Side-chain changes in a nanobody modelled against a RelE/ParE family toxin

A phenylalanine on a short strand was the only aromatic residue in the site studied here, on a type II toxin-antitoxin system RelE/ParE family toxin from Hyphomicrobium sp. Beside it, two helical stretches presented leucines, valines and alanines, with acidic residues at the margins. All structures and effects on binding described below were computed, and however plausible they seem, none was measured.

Target sequence: MRIEFAAAAERELDEVVSYFEARRPGLGLAFAAEVASAVARIEQYPNARQSLSGGTRRCLLRKFEYGLVYQVRGDVATVYAVMHLRRRPTYWRSRLDTK

Starting nanobody sequence: EVQLVESGGGLVQAGDSLRLSCTASGRTFSTSSMAWFRQAPGKEREFVSVIKWSDGRTDYADSVRGRFSISADSAKNTVYLQMNSLKPEDTAVYYCAVLLPLLGIRSNYEQFVLHWGQGTQVTVSS

Predicted complex (target, then binder):
């Protein structure tokens, strides 16, 4: 299983990491470590999570109120959002139409 | 499962150049960051260089900046480390790694590693 990040999800990852690091040195690193852990879980169990609309799934981070929104096609899982769980659950949907 | 295969290590003399290669076996990581780390005997593994596949941005440890150059060939699913002006202090096992597509947080890149390669030995004699 290969993991990819769509451009919008990469930007969100950078933004959230920067946000937490600005709040406290080291907090952005902790967030990134939690994202790495979530990616590992997606790689190991790509289809274990409940499907959302559009064939997407969400993997929750353990220590932050965020989730990775992703879609599996073949042997590739593409992360379309690094999503704060209090956002509208579908704000990322248009990203499925772009590469 | 991701496999990373490093090659190009060997024994060289101080002042020589060497190019390392790292290929992701049968898979692509065109939207990740790829990095080189190294570990000398008896020392902790340290960051060497990173490239972000999506935009080609790079970063380097201060000890290698200006001497080493990282590059990528997405068609071959391969990352290179060109090591120029080698010093005995560069002697180490060099590891390729796949990372989250991040750069620039205090050079603490090891926390972003998703997968490690097996390593290739580089030995620089004086």
């Amino acid at each position: 299983m290969r993991i990819e990040f769509a451009a919008a999800a990469e930007r969100e990852l950078d933004e959230v990491v920067s946000y937490f690091e600005a709040r406290r040195p080291g907090l952005g690193l902790a967030f990134a470590a939690e994202v790495a852990s979530a990616v590992a879980r997606i790689e190991q169990y790509p289809n274990a999570r409940q499907s959302l609309s559009g064939g997407t799934r969400r993997c929750l981070l353990r220590k932050f109120e965020y989730g990775l929104v992703y879609q599996v096609r073949g042997d590739v899982a593409t992360v379309y959002a690094v999503m704060h769980l209090r956002r509208r659950p579908t704000y990322w949907r248009s990203r499925l139409d772009t590469k | 499962e991701v496999q990373l295969v490093e090659s190009g290590g060997g024994l060289v003399q101080a002042g020589d150049s060497l190019r390392l290669s790292c290929t992701a076996s049968g898979r692509t990581f065109s939207t990740s960051s790829m990095a080189w780390f190294r570990q000398a005997p008896g020392k902790e593994r340290e960051f060497v260089s990173v490239i972000k596949w999506s935009d080609g941005r790079t970063d380097y440890a201060d000890s290698v900046r200006g001497r080493f150059s990282i590059s990528a060939d997405s068609a071959k699913n391969t990352v290179y480390l060109q090591m120029n002006s080698l010093k005995p202090e560069d002697t180490a096992v060099y590891y390729c790694a796949v990372l989250l597509p991040l750069l620039g947080i205090r050079s603490n890149y090891e926390q972003f590693v998703l997968h490690w390669g097996q390593g290739t030995q580089v030995t620089v004699s004086s």

Residues are numbered sequentially along each chain, without an antibody numbering scheme, and every change was in the nanobody. In the starting model, its CDR3 loop covered the nonpolar part of the site with L100, P101, L102, I105, N108, F112 and L114, while H115 formed a hydrogen bond to target E43. In CDR2, K52 made a salt bridge with target D14 and S54 a hydrogen bond to target E10. T28 and T31 of CDR1 lay along the target strand. Each mutant was built from and compared with the reference, the best design up to that point, initially the starting nanobody.

R27H left the predicted binding about the same. In CDR1, the histidine rested against target R2, which the arginine had only grazed, but neighbouring T28 lost its own contact there. Nanobody I105 also reached target E21. The change was not kept.

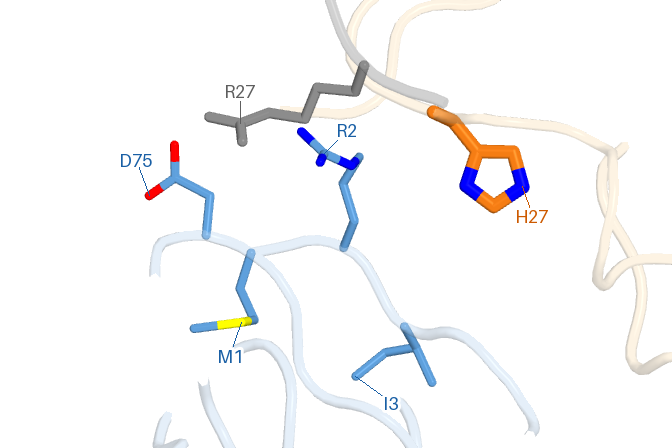
R27H beside target M1, R2, I3 and D75, with the old side chain in gray, the new one in orange and target residues in blue. Each close-up shows one of several predicted models, with close polar atoms joined by dashes; the text follows the consensus of the predictions, so the two can differ.

T31V/P101R was predicted to be severely damaging. T31 in CDR1 had touched target E4 and hydrogen-bonded to the backbone of F5, while P101 in CDR3 had sat against target F5, E10 and L13. The mutant could not be placed reliably on the toxin. Valine lacks the threonine hydroxyl, and arginine is much longer than proline and charged, so either change could have been responsible.

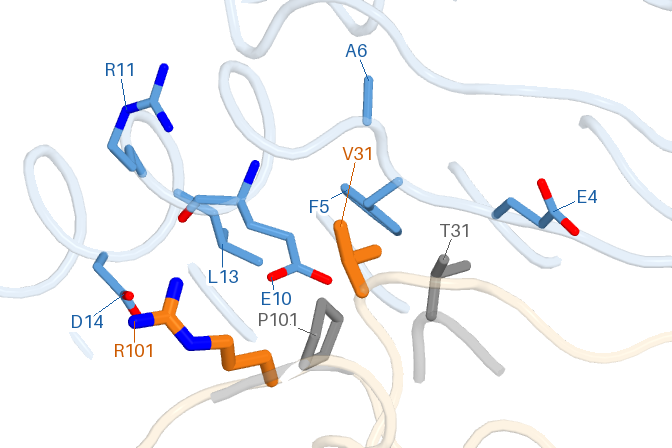
T31V/P101R laid onto the reference pose, near target E4, F5, E10, L13 and D14.

The I105R mutant was less likely to bind, by the model. The CDR3 isoleucine had covered target V17 and L29, whereas arginine found no lasting partner and the nanobody shifted. Its R106 gained a salt bridge with target D14, but contacts from T28, S54 and L100 to target R2, E10 and F5, respectively, were lost. A charged group probably suited this nonpolar patch poorly.

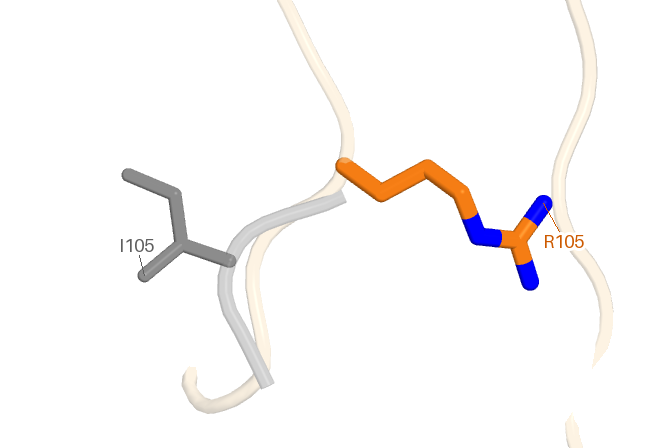
I105R, with the reference nanobody laid onto the mutant's pose.

R27H/F112L was superior by the score and became the reference. H27 formed a backbone hydrogen bond with target R2, as T28 lost contact with that residue. In CDR3, F112 had spanned target L29 and A32; the smaller leucine kept A32, and nanobody Q111 took up L29. Since R27H alone had been neutral, the gain probably came from F112L or from the pairing.

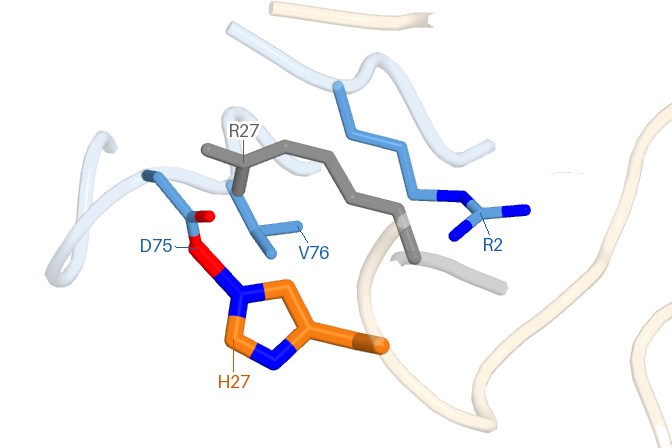
R27H near target R2, D75 and V76, with the earlier nanobody laid onto the new pose.

H27E/L100V was expected to hurt binding greatly. Glutamate preserved the backbone hydrogen bond to target R2. L100 had reached target F5, A32, V35 and A36, but valine met only L13 and A36, and nanobody Q111 left target L29. The contacts suggested that valine was too short to fill this nonpolar hollow, although the double mutant did not separate the two changes.

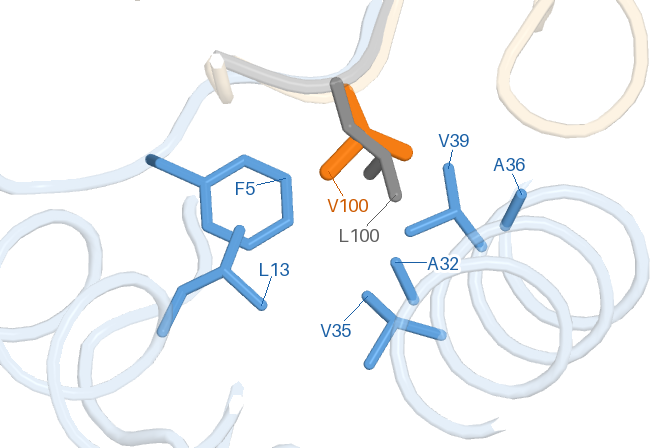
L100V among target F5, L13, A32, V35, A36 and V39.

T31L was inferior by the score. In the reference, the threonine lay against target F5, and leucine touched both E4 and F5, so the contacts alone did not explain the decline. A larger side chain with no hydroxyl may have been a poor match for the polar backbone of the strand.

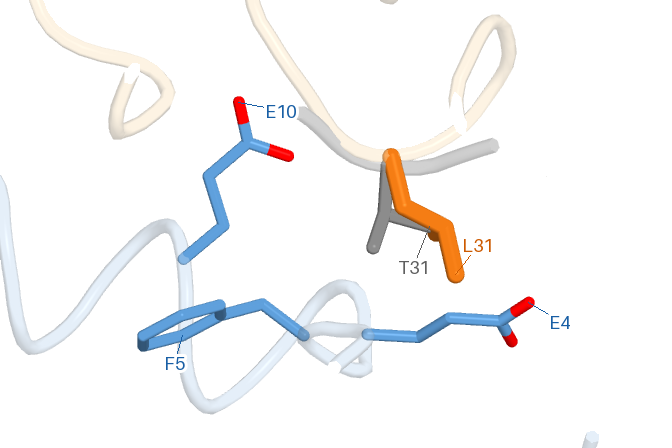
T31L beside target E4, F5 and E10.

With L112A, the model rated the nanobody less likely to bind. Leucine had rested on target A32, whereas alanine made no consistent contact. A target alanine projects very little, so the nanobody presumably had to supply the length needed to reach it.

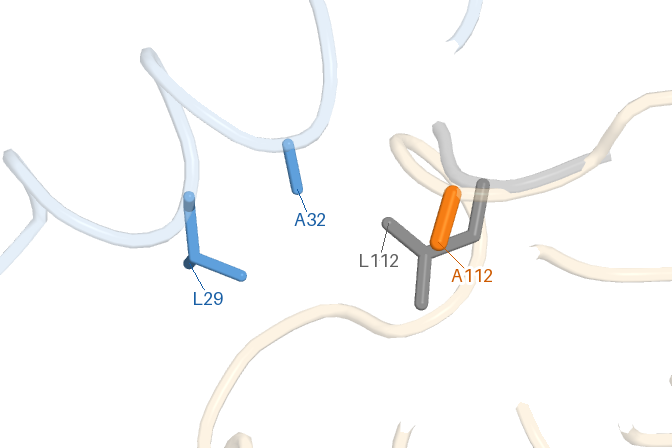
L112A with target L29 and A32.

I105F was predicted to be advantageous and was carried forward. Phenylalanine met the same target residues as isoleucine, V17 and L29. With no new partner to account for the gain, a reasonable inference was that the broad ring covered these aliphatic side chains more completely.

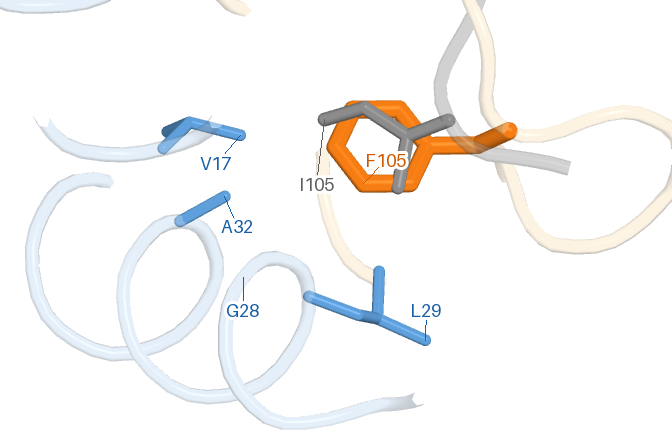
I105F with target V17, G28, L29 and A32.

L100M/L102G was far inferior by the score. The two CDR3 leucines had engaged both helical stretches, L100 at target F5, A32, V35 and A36, and L102 at target L13, D14 and V17. No dependable binding geometry emerged for the mutant. Glycine removes a side chain and loosens the backbone, and methionine is more flexible than leucine, but their shares of the loss could not be separated.

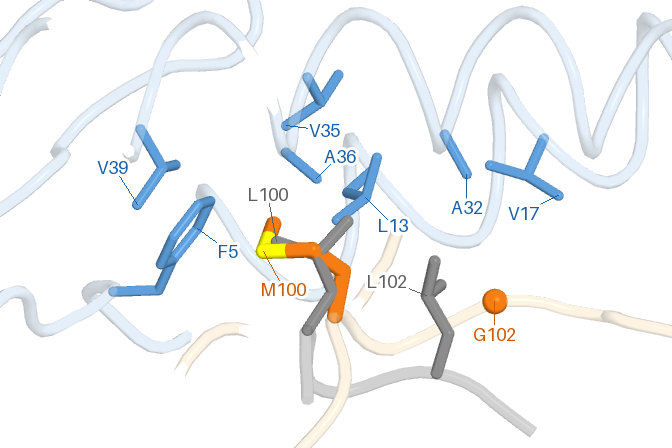
L100M/L102G with target F5, L13, V17, A32, V35, A36 and V39.

N108G was expected to help, and this mutant became the reference. The CDR3 asparagine had leaned on target L29, which glycine scarcely reached. Nanobody L112 now met L29, Q111 moved from there to target A33, and K52 lost a packing contact with target E10. Removing a polar side chain from beside a leucine may have let the neighbouring residues settle more favourably, and glycine's backbone freedom may also have contributed.

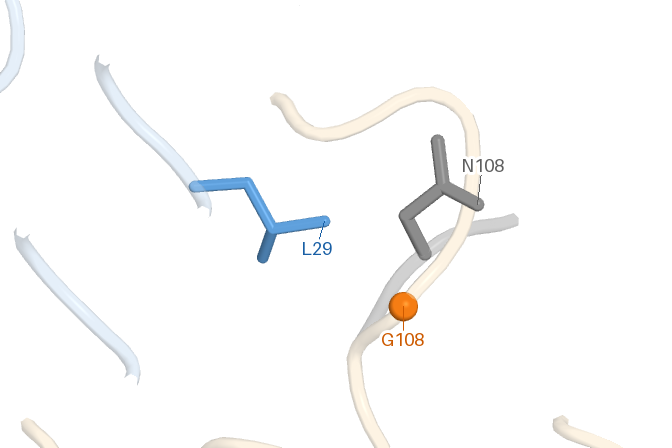
N108G next to target L29.

K52Y/S107E/G108Y made binding much less likely, by the model. K52 had formed salt bridges with target E10 and D14, and the uncharged tyrosine held no stable contact in their place. S107 had brushed target L29, while glutamate found no regular partner. Y108 and Q111 now lay against L29, nanobody F105 and L112 lost it, and Q111 left target A33. Both the missing charge pairs and the rearrangement around L29 were plausible causes.

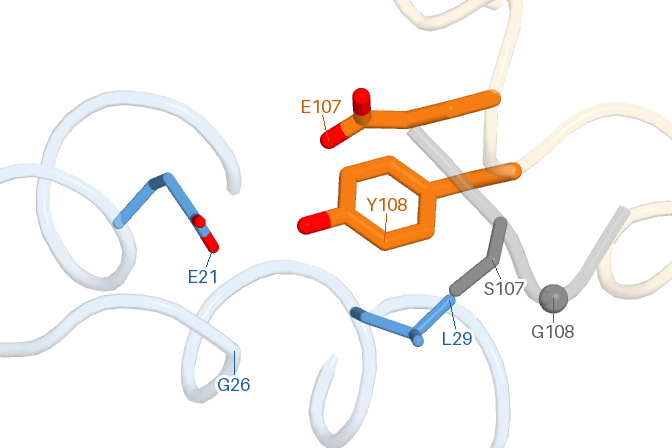
G108Y and S107E near target E21, G26 and L29.

F105K was predicted to be highly damaging. Lysine kept neither of the ring's contacts with target V17 and L29. The disturbance spread, as nanobody K52 lost its salt bridge to target D14, S54 its hydrogen bond to E10, and L102 its contact with V17. Together with I105R, this suggested that the position needed nonpolar bulk and did not suit a positive charge.

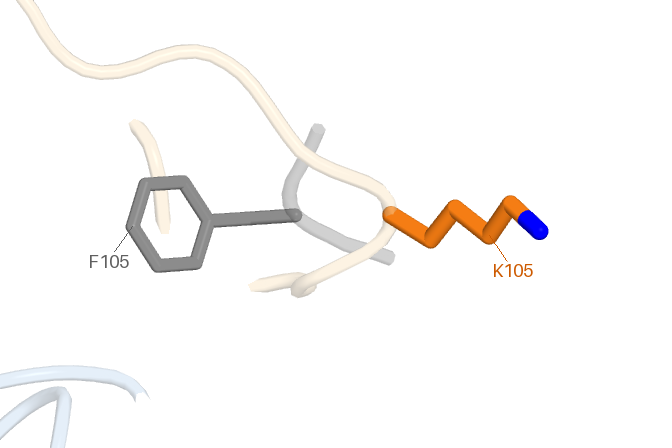
F105K, with the reference nanobody superposed on the mutant's pose.

By the score, L102F was greatly inferior. Phenylalanine retained the leucine's contacts with target L13, D14 and V17 and added A32. However, nanobody K52 lost its salt bridges to target E10 and D14, and S54 its hydrogen bond to E10. The larger ring may have held CDR2 away from the helix, gaining nonpolar contact at the expense of the polar interactions next door.

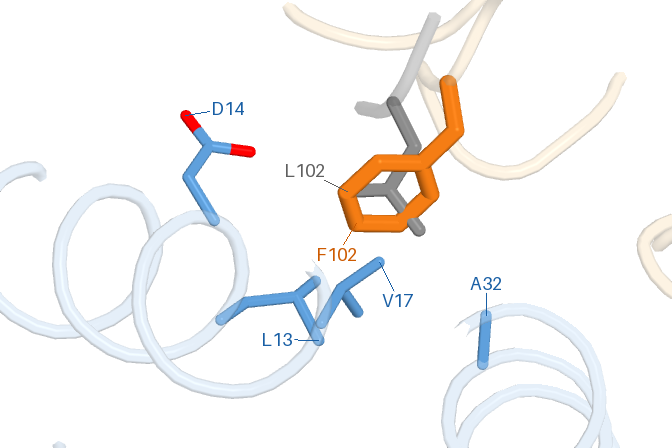
L102F among target L13, D14, V17 and A32.

T31S/K52R/L100I was more likely to bind, by the model, and all three changes were carried forward. Where T31 had only skimmed target E4 and F5, serine lay against both and hydrogen-bonded to the F5 backbone. R52 maintained the salt bridges to target E10 and D14. I100 kept target A32, V35 and A36 and exchanged F5 for V39. Elsewhere, nanobody T28 regained target R2 and L102 reached A32, while Q111 loosened from A33. Each change preserved the chemistry of its position while altering the shape, and none could be credited alone.

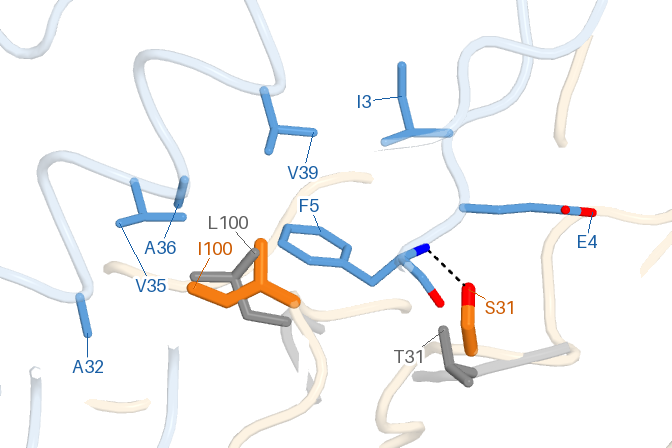
L100I and T31S with target E4, F5, A32, V35, A36 and V39.

P101H was expected to hurt substantially. Proline had fitted against target F5, E10 and L13, and histidine gave up F5. Nanobody R52 and S54 both lost their bonds to target E10, and T28 left R2, although L112 gained target A33. The compact proline ring probably both fitted this spot and restrained the loop in a way that histidine could not.

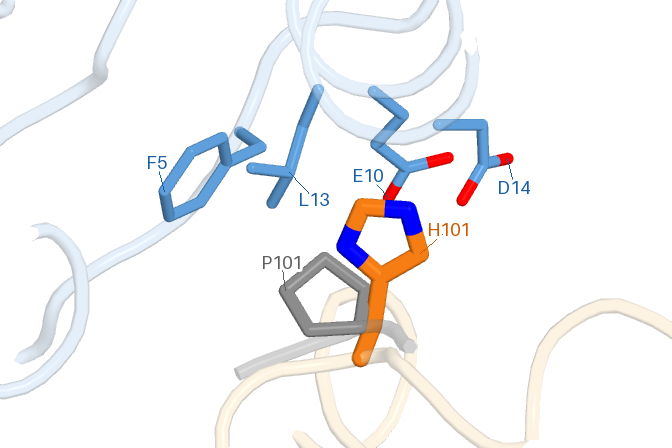
P101H beside target F5, E10, L13 and D14.

L112F, a return to the starting residue, was predicted to be damaging. The ring added target L29 to the leucine's contact with A32, and nanobody F105 gained target G28, but T28 and L102 lost target R2 and D14, respectively. This supported a role for F112L in the earlier double mutant. With alanine also inferior, an intermediate size seemed to fit best.

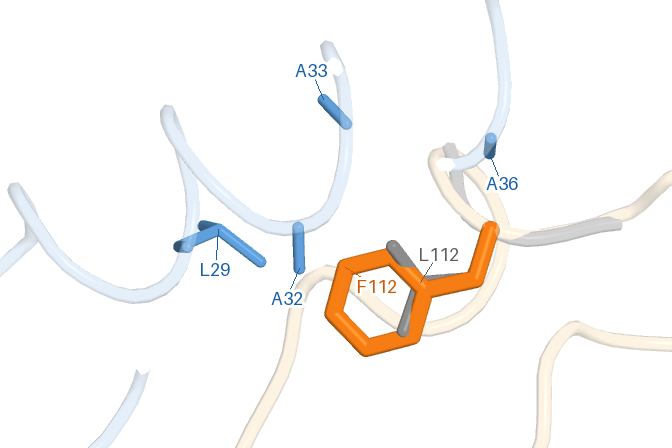
L112F with target L29, A32, A33 and A36.

H27E was predicted to be tolerated, with essentially no difference from the reference, which was retained. Histidine had made only a glancing contact with target R2, whereas glutamate lay against it and formed a salt bridge. The new carboxylate also came near the like charge of target D75, and nanobody T28 lost R2, which may have cancelled the benefit. This result pointed to L100V as the likelier cause of the loss in H27E/L100V, albeit in a different background.

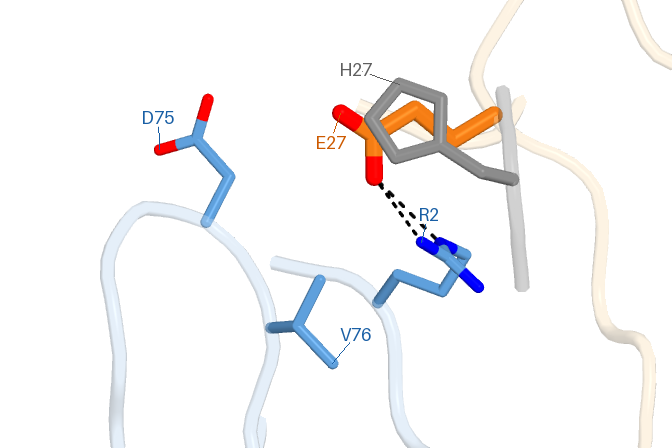
H27E near target R2, D75 and V76.

Q111L was about equal to the reference by the score and was not adopted. The CDR3 glutamine had lightly touched target L29, A33 and A36, and leucine sat more firmly on L29 and A33. The contacts did not explain why this closer nonpolar fit brought no advantage.

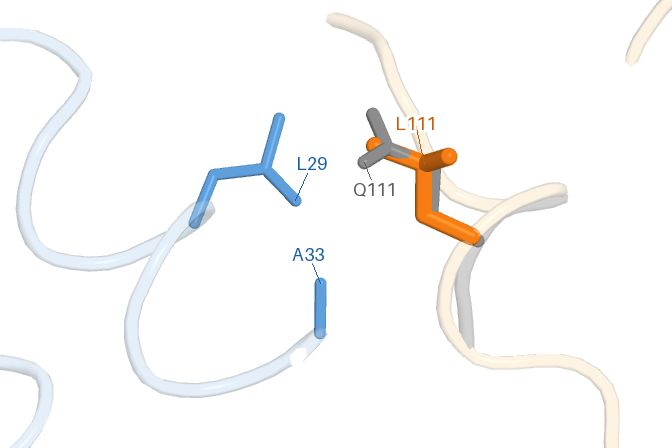
Q111L beside target L29 and A33.

The best design overall carried R27H/T31S/K52R/L100I/I105F/N108G/F112L. It was far superior to the starting nanobody by the score, and its interface was predicted with confidence.

Final nanobody sequence: EVQLVESGGGLVQAGDSLRLSCTASGHTFSSSSMAWFRQAPGKEREFVSVIRWSDGRTDYADSVRGRFSISADSAKNTVYLQMNSLKPEDTAVYYCAVLIPLLGFRSGYEQLVLHWGQGTQVTVSS

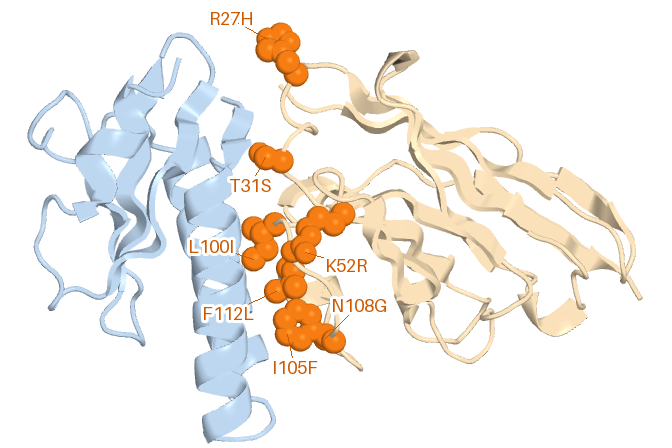
The whole final complex, with the target in pale blue, the nanobody in pale orange and the side chains that differ from the start as orange spheres.

For this target, the predictions favoured a nonpolar CDR3 with closely matched side-chain sizes. Nanobody position 100 suited isoleucine or leucine against target A32, V35 and A36, position 101 proline against F5 and L13, and position 102 leucine against L13 and V17. Phenylalanine was preferred at 105 over target V17 and L29, leucine at 112 over A32, and glycine at 108. Around this core, the favoured designs had arginine or lysine at 52 facing target E10 and D14, and a small hydroxyl-bearing residue at 31 beside the F5 backbone. Nanobody S54 and H115 supplied hydrogen bonds to target E10 and E43, and L114 covered A36 and V39, although these three were never varied. Positions 27 and 111 accepted single changes with little effect.

The predictions argued against positive charge at nanobody position 105, larger side chains at 31, 101, 102 and 112, and truncation at 112. Less directly, from mutants with several changes, they also disfavoured shortening 100 or 102 and removing the charge at 52. They favoured covering the target's nonpolar helical surface in a way that left the salt bridges and hydrogen bond to its E10 and D14 intact.